# Fitting a nanobody to a bacterial DNA-binding domain

A surface that mixes hydrophobic side chains with acidic ones poses two problems at once. A binder has to cover tryptophan, methionine and valine closely enough to exclude water, while leaving nearby glutamates either solvated or paired with polar partners. Such a surface, largely helical, is the site considered here on a bacterial methylated-DNA-[protein]-cysteine S-methyltransferase DNA binding domain-containing protein.

Target sequence: MGLDRAAELMAVCERIPAGRVASYGMVGAEMGVSGLVAGKWLDRWGEQTCWWRVVGAKGYLLVARRDAGLAVVQRSMLEGEGVEFDEMGRVRGEYFVEGL

Starting nanobody: QVQLQESGGGLVQAGDSLRLSCAASGRTDGIDLMGWFRQAPGKEREFVAASYIKDYYADSVKGRFTISRNNAKNTVYLQMNSLKPEDTAVYYCVAIHLRRNPSGKVLGMDLYWGQGTQVTVSS

Computed backbone of the complex, before any changes:
């Protein structure tokens, strides 16, 4: 059922500690799907997760392509957790978890 | 539940100032971020400003708009100076409350929107 996948998404995202980030590909791998599919699921069920801790593999806040205002929200939430951004608006590599 | 009530909108002339207010009521303990979005007719809703660990502004309003917040009253303000016709929009208050389990771990967020207040800037 879709509820089982949503619960799985929530559980995977909960493994990302405050102050750290994971890529869409990392979330997808844990669920047996691509990063693209993980991204679509985060768009659909994201409010029930710590979605702001999921970013592009290069550190870009890819939600900006869908909603620029949500990217500002995402950045504010990550900065509130101590995450730093470079001058190109990317999450610095040291904030990525090693695995989920 | 959090309810948001905007006020302070109106019709003004280019170059004028307005001050918007947004008061949160209901379950207001621990509101993390408060801010403003706006939407002009036929356009996408766009970010204006937010107050959290620091103040964030859209480039189009930097230097003209100032966000401020009274946490004791759960109220956010937007001082809008040097208004231009392109600032004409419905301004929506937003509030974010982080959902936590009993141990304090963040599980997600609740995003609340106000009903909006019209700002019209004539040339």
């Amino acid at each position: 059922m879709g509820l089982d996948r949503a619960a799985e998404l929530m559980a995977v995202c909960e493994r990302i500690p405050a102050g750290r980030v994971a890529s869409y590909g990392m979330v997808g791998a844990e669920m047996g799907v691509s990063g693209l599919v993980a991204g679509k699921w985060l768009d659909r069920w994201g409010e029930q997760t710590c979605w702001w801790r999921v970013v592009g593999a290069k550190g870009y806040l890819l939600v900006a392509r869908r909603d620029a205002g949500l990217a500002v929200v995402q950045r504010s939430m990550l900065e509130g957790e101590g995450v730093e951004f470079d001058e190109m608006g990317r999450v610095r590599g040291e904030y990525f978890v090693e695995g989920l | 539940q959090v309810q948001l009530q905007e006020s302070g909108g109106g019709l003004v002339q280019a170059g004028d100032s307005l001050r918007l207010s947004c008061a949160a009521s209901g379950r207001t303990d621990g509101i993390d971020l408060m801010g403003w979005f706006r939407q002009a007719p036929g356009k996408e809703r766009e970010f204006v400003a937010a107050s959290y660990i620091k103040d964030y502004y859209a480039d189009s309003v930097k230097g003209r708009f100032t966000i401020s917040r009274n946490n004791a009253k759960n109220t956010v303000y937007l001082q809008m100076n040097s208004l231009k016709p392109e600032d004409t929009a419905v301004y929506y208050c937003v509030a974010i409350h982080l959902r936590r389990n009993p141990s304090g771990k963040v599980l997600g967020m609740d995003l609340y929107w106000g009903q909006g207040t019209q700002v019209t800037v004539s040339s």

Residues are numbered sequentially along each chain, without an antibody numbering scheme. All structures are models, and whether a swap strengthens, weakens or maintains binding is decided by computation rather than measurement. Each trial modifies the current lead, initially the starting nanobody, and is compared with it.

## Leu107Asp

Leu107Asp, in CDR3, is predicted to be damaging. The leucine rests against target Glu14, and the variant cannot be placed reliably. Repulsion between the new carboxylate and that glutamate is a plausible cause.

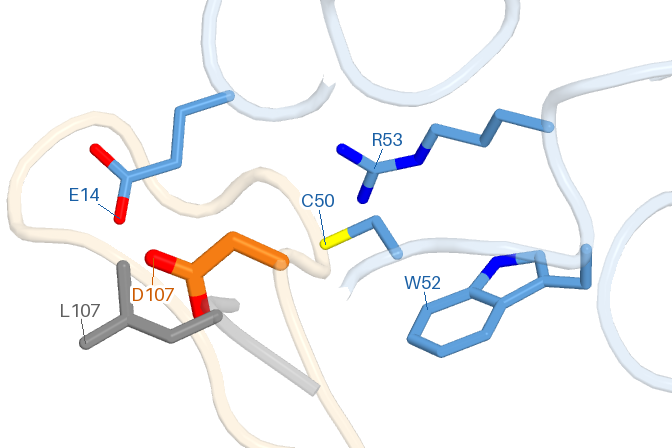
Leu107Asp overlaid on the earlier pose, with the old side chain gray, the new one orange, and target Glu14, Cys50, Trp52 and Arg53 blue. These views use one predicted model apiece and draw its polar contacts as dashes; the discussion ignores those that don't recur across predictions.

## Leu33Thr/Leu98Asn

With Leu33Thr/Leu98Asn, predicted affinity is much lower. Leu33 in CDR1 covers target Met77, and Leu98 in CDR3 lies against target Trp52. The variant has no dependable bound model. Polar replacements probably suit these hydrophobic partners poorly, although neither swap can be blamed individually.

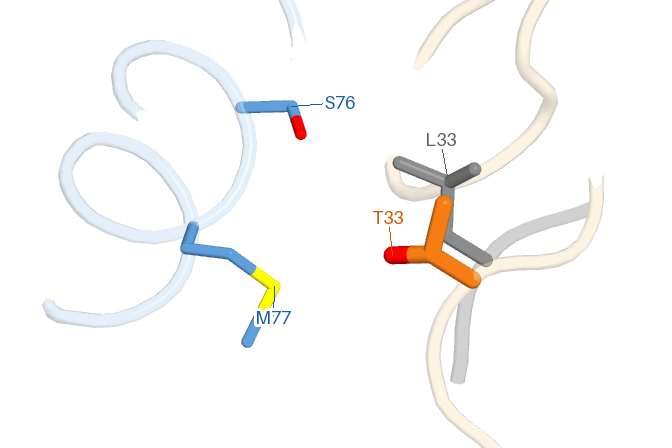
Leu33Thr beside target Ser76 and Met77.

## Gly108Tyr

The CDR3 swap Gly108Tyr is predicted to be severely damaging. The glycine only grazes target Glu47, Thr49, Cys50 and Trp52, and with tyrosine the binding geometry becomes uncertain. The loop may pass too close to the target to admit a ring.

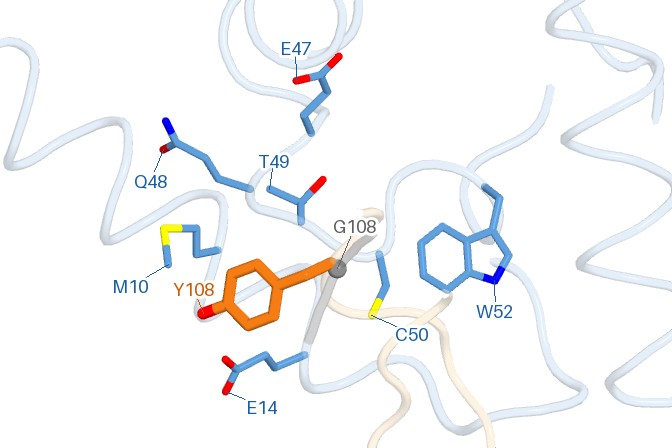
Gly108Tyr superimposed on the earlier pose, near target Glu47, Thr49, Cys50 and Trp52.

## Lys54His

Predicted affinity falls sharply with Lys54His in CDR2. The lysine forms a salt bridge with target Glu79, whereas the variant yields no convincing complex. Histidine, shorter and mostly uncharged at neutral pH, is probably a poor substitute in that ion pair.

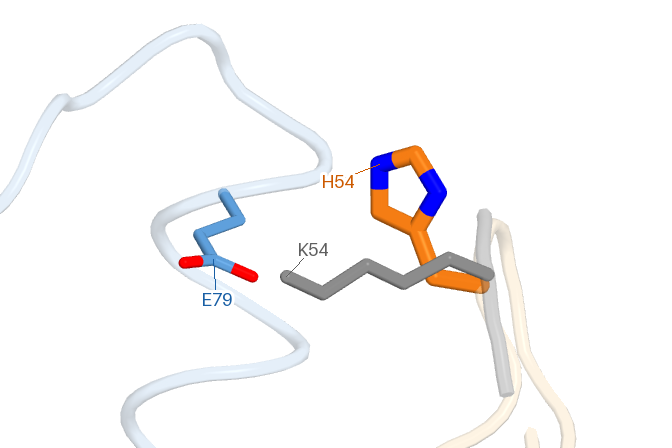
Lys54His with target Glu79.

## Tyr56Ile

Tyr56Ile, also in CDR2, gives much lower predicted affinity. The tyrosine lies across target Val72 and Ser76 and hydrogen-bonds to Glu79. Isoleucine offers neither a flat ring nor a hydroxyl, which may explain why no trustworthy bound arrangement emerges.

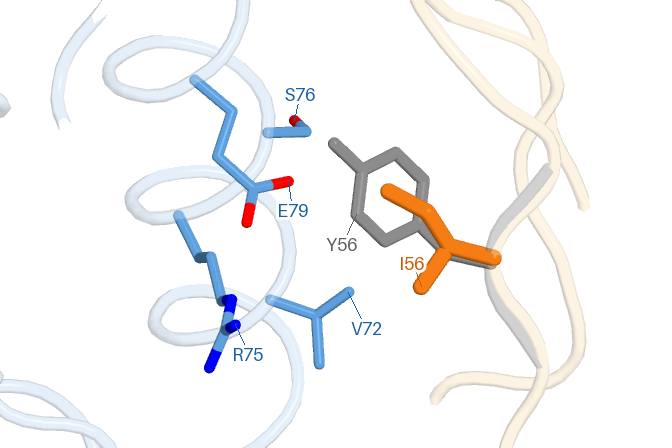
Tyr56Ile laid onto the earlier pose, with target Val72, Arg75, Ser76 and Glu79.

## Val106Ala

Val106Ala in CDR3 is predicted to be advantageous, and the variant becomes the current lead. Alanine keeps valine's contact with target Trp52. In addition, binder Leu98 now reaches target Met77, and binder Leu107 gains a backbone-to-backbone hydrogen bond with target Cys50. A smaller side chain seems to let the loop settle more closely.

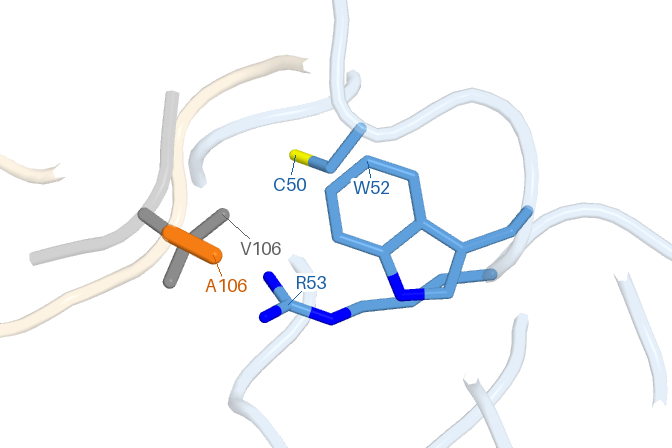
Val106Ala near target Cys50, Trp52 and Arg53.

## Ile96Phe

Ile96Phe in CDR3 is predicted to be strongly damaging. The isoleucine sits against target Val73, and the variant finds no reliable placement. Since both side chains are hydrophobic, the likely difficulty is the size and shape of the ring.

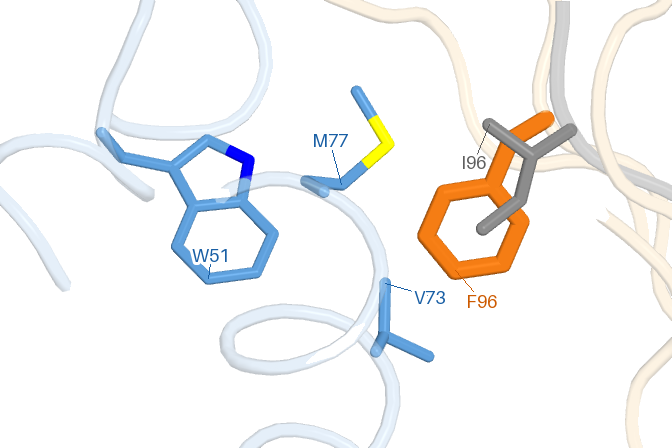
Ile96Phe with target Trp51, Val73 and Met77.

## Ile53Thr

The CDR2 swap Ile53Thr lowers predicted affinity greatly. Isoleucine covers target Glu79 and Gly80, while threonine merely brushes Gly80. Binder Ile96 also loses target Val73, and the hydrogen bond from binder Arg99 moves from the backbone of target Glu47 to that of Gln48. Removing nonpolar surface here may shift the wider interface.

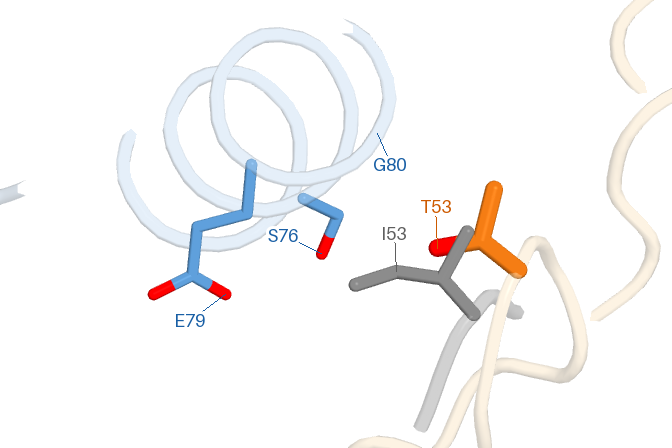
Ile53Thr beside target Ser76, Glu79 and Gly80.

## Ile96Val/Met109Tyr

Predicted affinity is far lower for the CDR3 pair Ile96Val/Met109Tyr. In the current lead, Ile96 meets target Val73, while Met109 nestles against target Trp51, Trp52 and Met77. The variant's position is unresolved. Rigid tyrosine may not fit where flexible methionine does, but the shorter valine could also contribute.

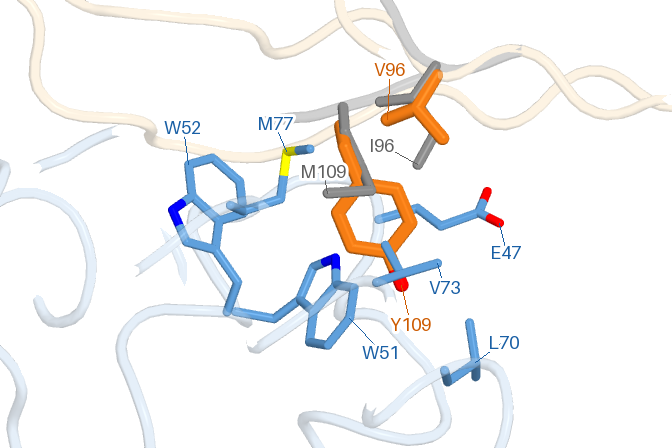
Ile96Val/Met109Tyr overlaid on the earlier pose, among target Trp51, Trp52, Val73 and Met77.

## Leu98Val

Leu98Val raises predicted affinity and is carried forward. Valine keeps the contact with target Trp52 but gives up Met77. Binder Met109 gains contact with target Val73 and a backbone-to-backbone hydrogen bond with Glu47, and binder Lys105 meets target Glu14, although the bond from binder Leu107 to target Cys50 disappears. The benefit may therefore come from a repositioning of CDR3.

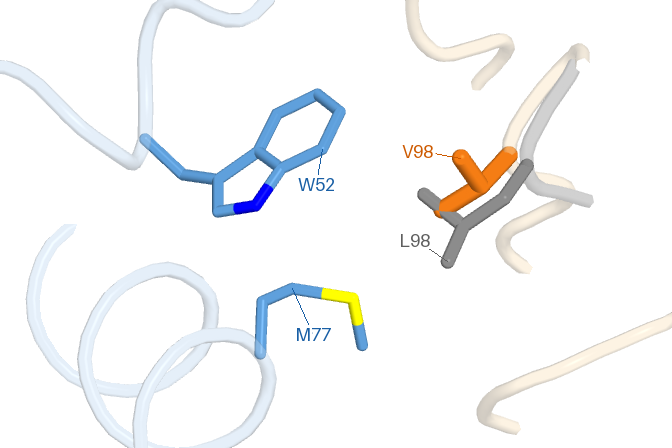
Leu98Val with target Trp52 and Met77.

## Lys54Ser

Lys54Ser is predicted to be highly damaging. The salt bridge to target Glu79 vanishes, serine makes no lasting target contact, and binder Ile53 also leaves that glutamate. Together with the histidine result, this suggests a need for both reach and positive charge.

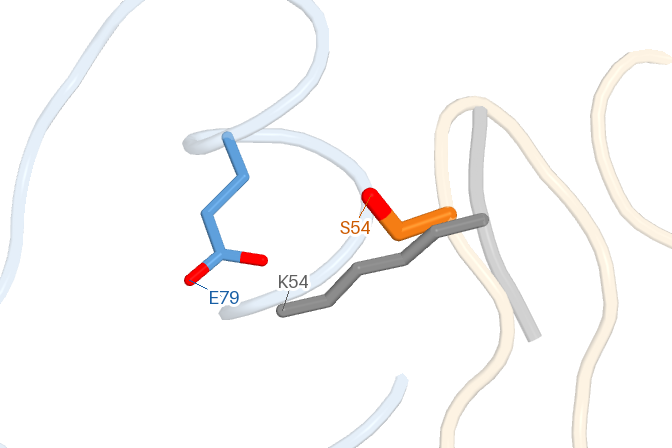
Lys54Ser and target Glu79.

## Leu107Val/Leu111Phe

The CDR3 pair Leu107Val/Leu111Phe is predicted to be advantageous, and both swaps join the current lead. By this stage, both leucines only skim the target. Val107 now rests on target Glu14 and forms a backbone-to-backbone hydrogen bond with Thr49, while Phe111 covers target Leu70 and Val73. Either swap, or both, could account for the gain.

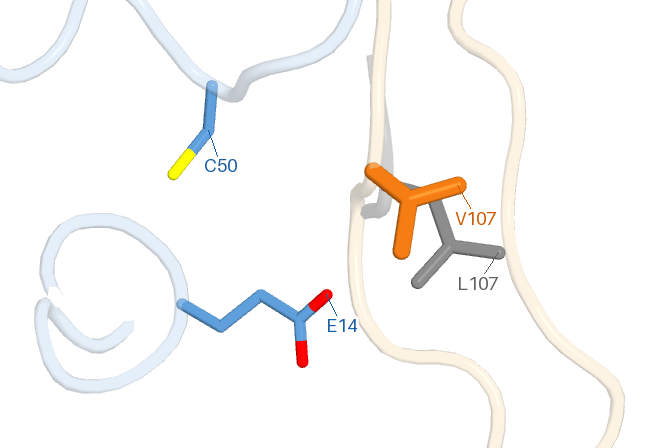
Leu107Val beside target Glu14 and Cys50.

## Tyr56Phe

With Tyr56Phe, predicted affinity drops steeply. The ring still contacts target Val72, Ser76 and Glu79, and adds Arg75, but the hydrogen bond to Glu79 is gone. Binder Leu33, Ile53 and Val107 lose their respective contacts with target Met77, Glu79 and Glu14. Because only a hydroxyl is removed, its hydrogen bond appears to help align the interface.

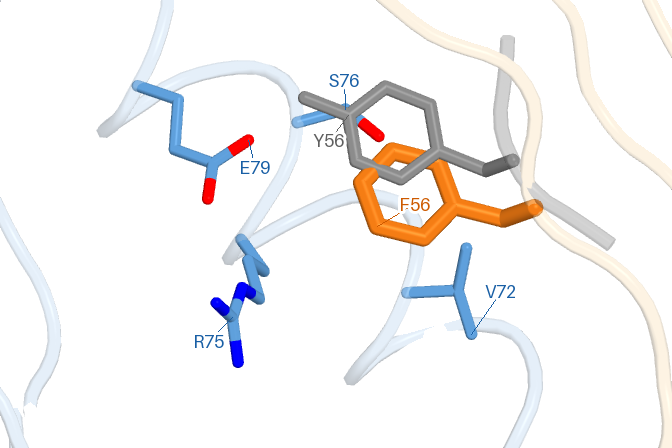
Tyr56Phe among target Val72, Arg75, Ser76 and Glu79.

## Gly108Asp

Gly108Asp gives far lower predicted affinity. The glycine lies lightly against target Glu47, Gln48, Thr49 and Trp52, and aspartate leaves no credible bound model. Charge repulsion may contribute, but the similar result with tyrosine points to limited space or a backbone shape that favors glycine.

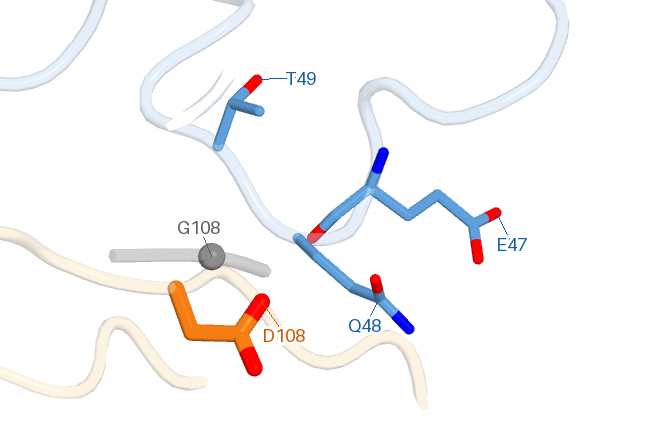
Gly108Asp near target Glu47, Gln48 and Thr49.

## Ala106Met

Ala106Met is predicted to be very damaging. Methionine still touches target Trp52, while binder Leu33 loses target Met77. These contacts hardly explain so large an effect, but alanine's advantage over both valine and methionine suggests that extra bulk displaces the loop.

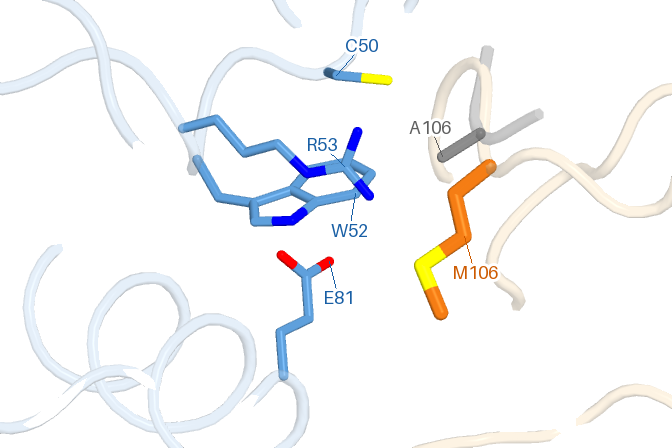
Ala106Met with target Cys50, Trp52, Arg53 and Glu81.

## Tyr52Trp

Tyr52Trp, in the binder's CDR2, greatly reduces predicted affinity. The larger ring keeps tyrosine's contacts with target Ser76 and Met77 and adds Gly80, and binder Val98 gains target Met77. However, binder Leu33 and Ile53 lose target Met77 and Glu79, respectively. Tryptophan may win its extra contact at its neighbors' expense.

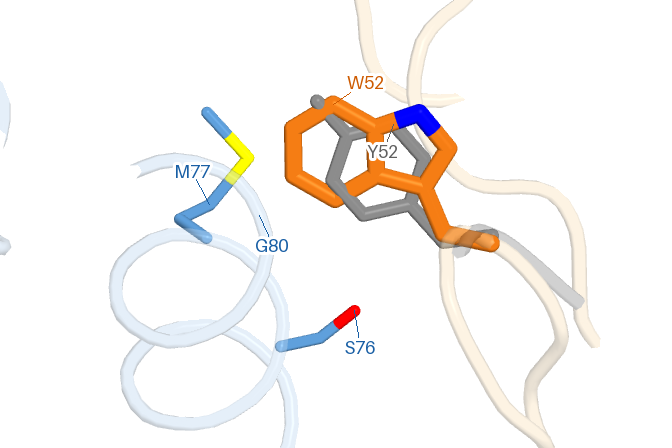
Binder Tyr52Trp beside target Ser76, Met77 and Gly80.

## Tyr56Asn/Val107Tyr

Predicted affinity is lower with Tyr56Asn/Val107Tyr. Asparagine touches target Val72 and hydrogen-bonds to Ser76 and Glu79, but packs less extensively than the ring did. Tyr107 preserves valine's contacts. Binder Tyr52 shifts from target Ser76 to Gly80, binder Ile53 leaves target Glu79, and binder Lys54 trades its salt bridge for simple contact with that glutamate. The disturbance of CDR2 is a plausible cause, though the swaps are not tested separately.

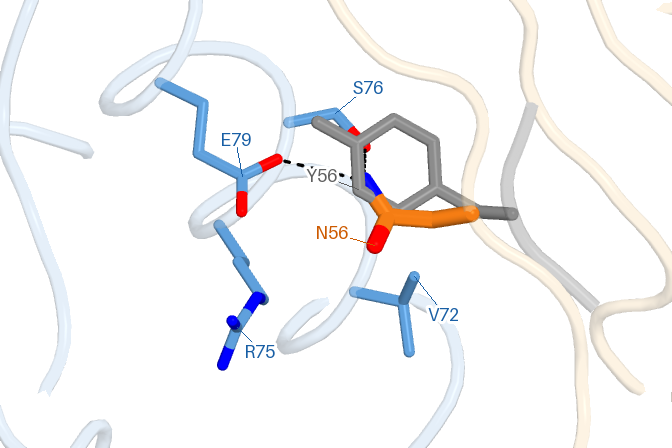
Tyr56Asn with target Val72, Arg75, Ser76 and Glu79.

## Tyr52Glu

Tyr52Glu is predicted to be severely damaging. Glutamate hydrogen-bonds to target Ser76 but loses the ring's packing against Ser76 and Met77, and binder Ile53 again leaves target Glu79. Given the tryptophan result, this position seems to prefer a ring of moderate size.

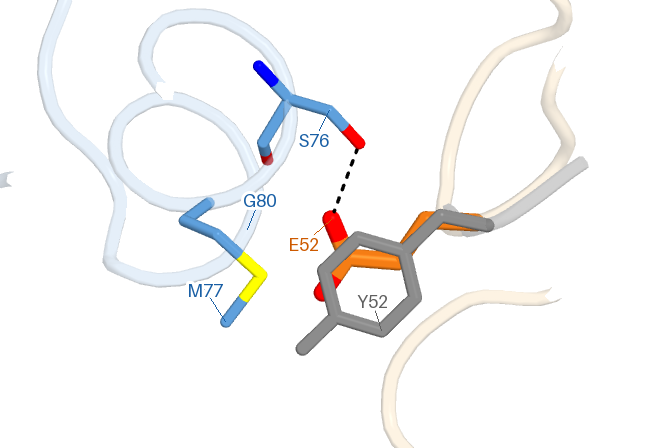
Binder Tyr52Glu near target Ser76, Met77 and Gly80.

## Val106Ala/Leu98Val/Leu107Val/Leu111Phe

The best design carries these four CDR3 swaps. Its predicted affinity is much higher than that of the starting nanobody, and its interface is modelled with confidence.

Final sequence: QVQLQESGGGLVQAGDSLRLSCAASGRTDGIDLMGWFRQAPGKEREFVAASYIKDYYADSVKGRFTISRNNAKNTVYLQMNSLKPEDTAVYYCVAIHVRRNPSGKAVGMDFYWGQGTQVTVSS

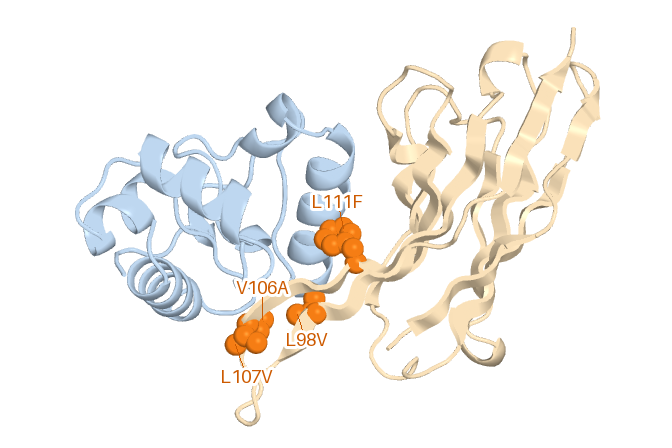
The final complex, with the target pale blue, the binder pale orange and the side chains that differ from the start as orange spheres.

## What the target asks of a binder

Around target Ser76 and Glu79, the predictions favor the original CDR2: a tyrosine ring at 52, a hydrophobic isoleucine at 53, a long cation at 54, and both ring and hydroxyl at 56. Framework residues flank this region, with Phe37 and Phe47 against target Gly69 and Arg45 paired with target Asp67.

Over the target's hydrophobic patch of Trp51, Trp52, Leu70, Val73 and Met77, they favor nonpolar side chains of fitting size: binder Leu33, Ile96, Val98, a small Ala106 and a flexible Met109. Binder Val107 and Phe111 are favored as a pair, and glycine at 108 probably lets CDR3 approach closely enough for backbone hydrogen bonds.

The predictions argue against acidic residues at binder positions 52, 107 and 108, added bulk at 52, 96, 106 and 108, and any loss of the salt bridge or hydrogen bond to target Glu79.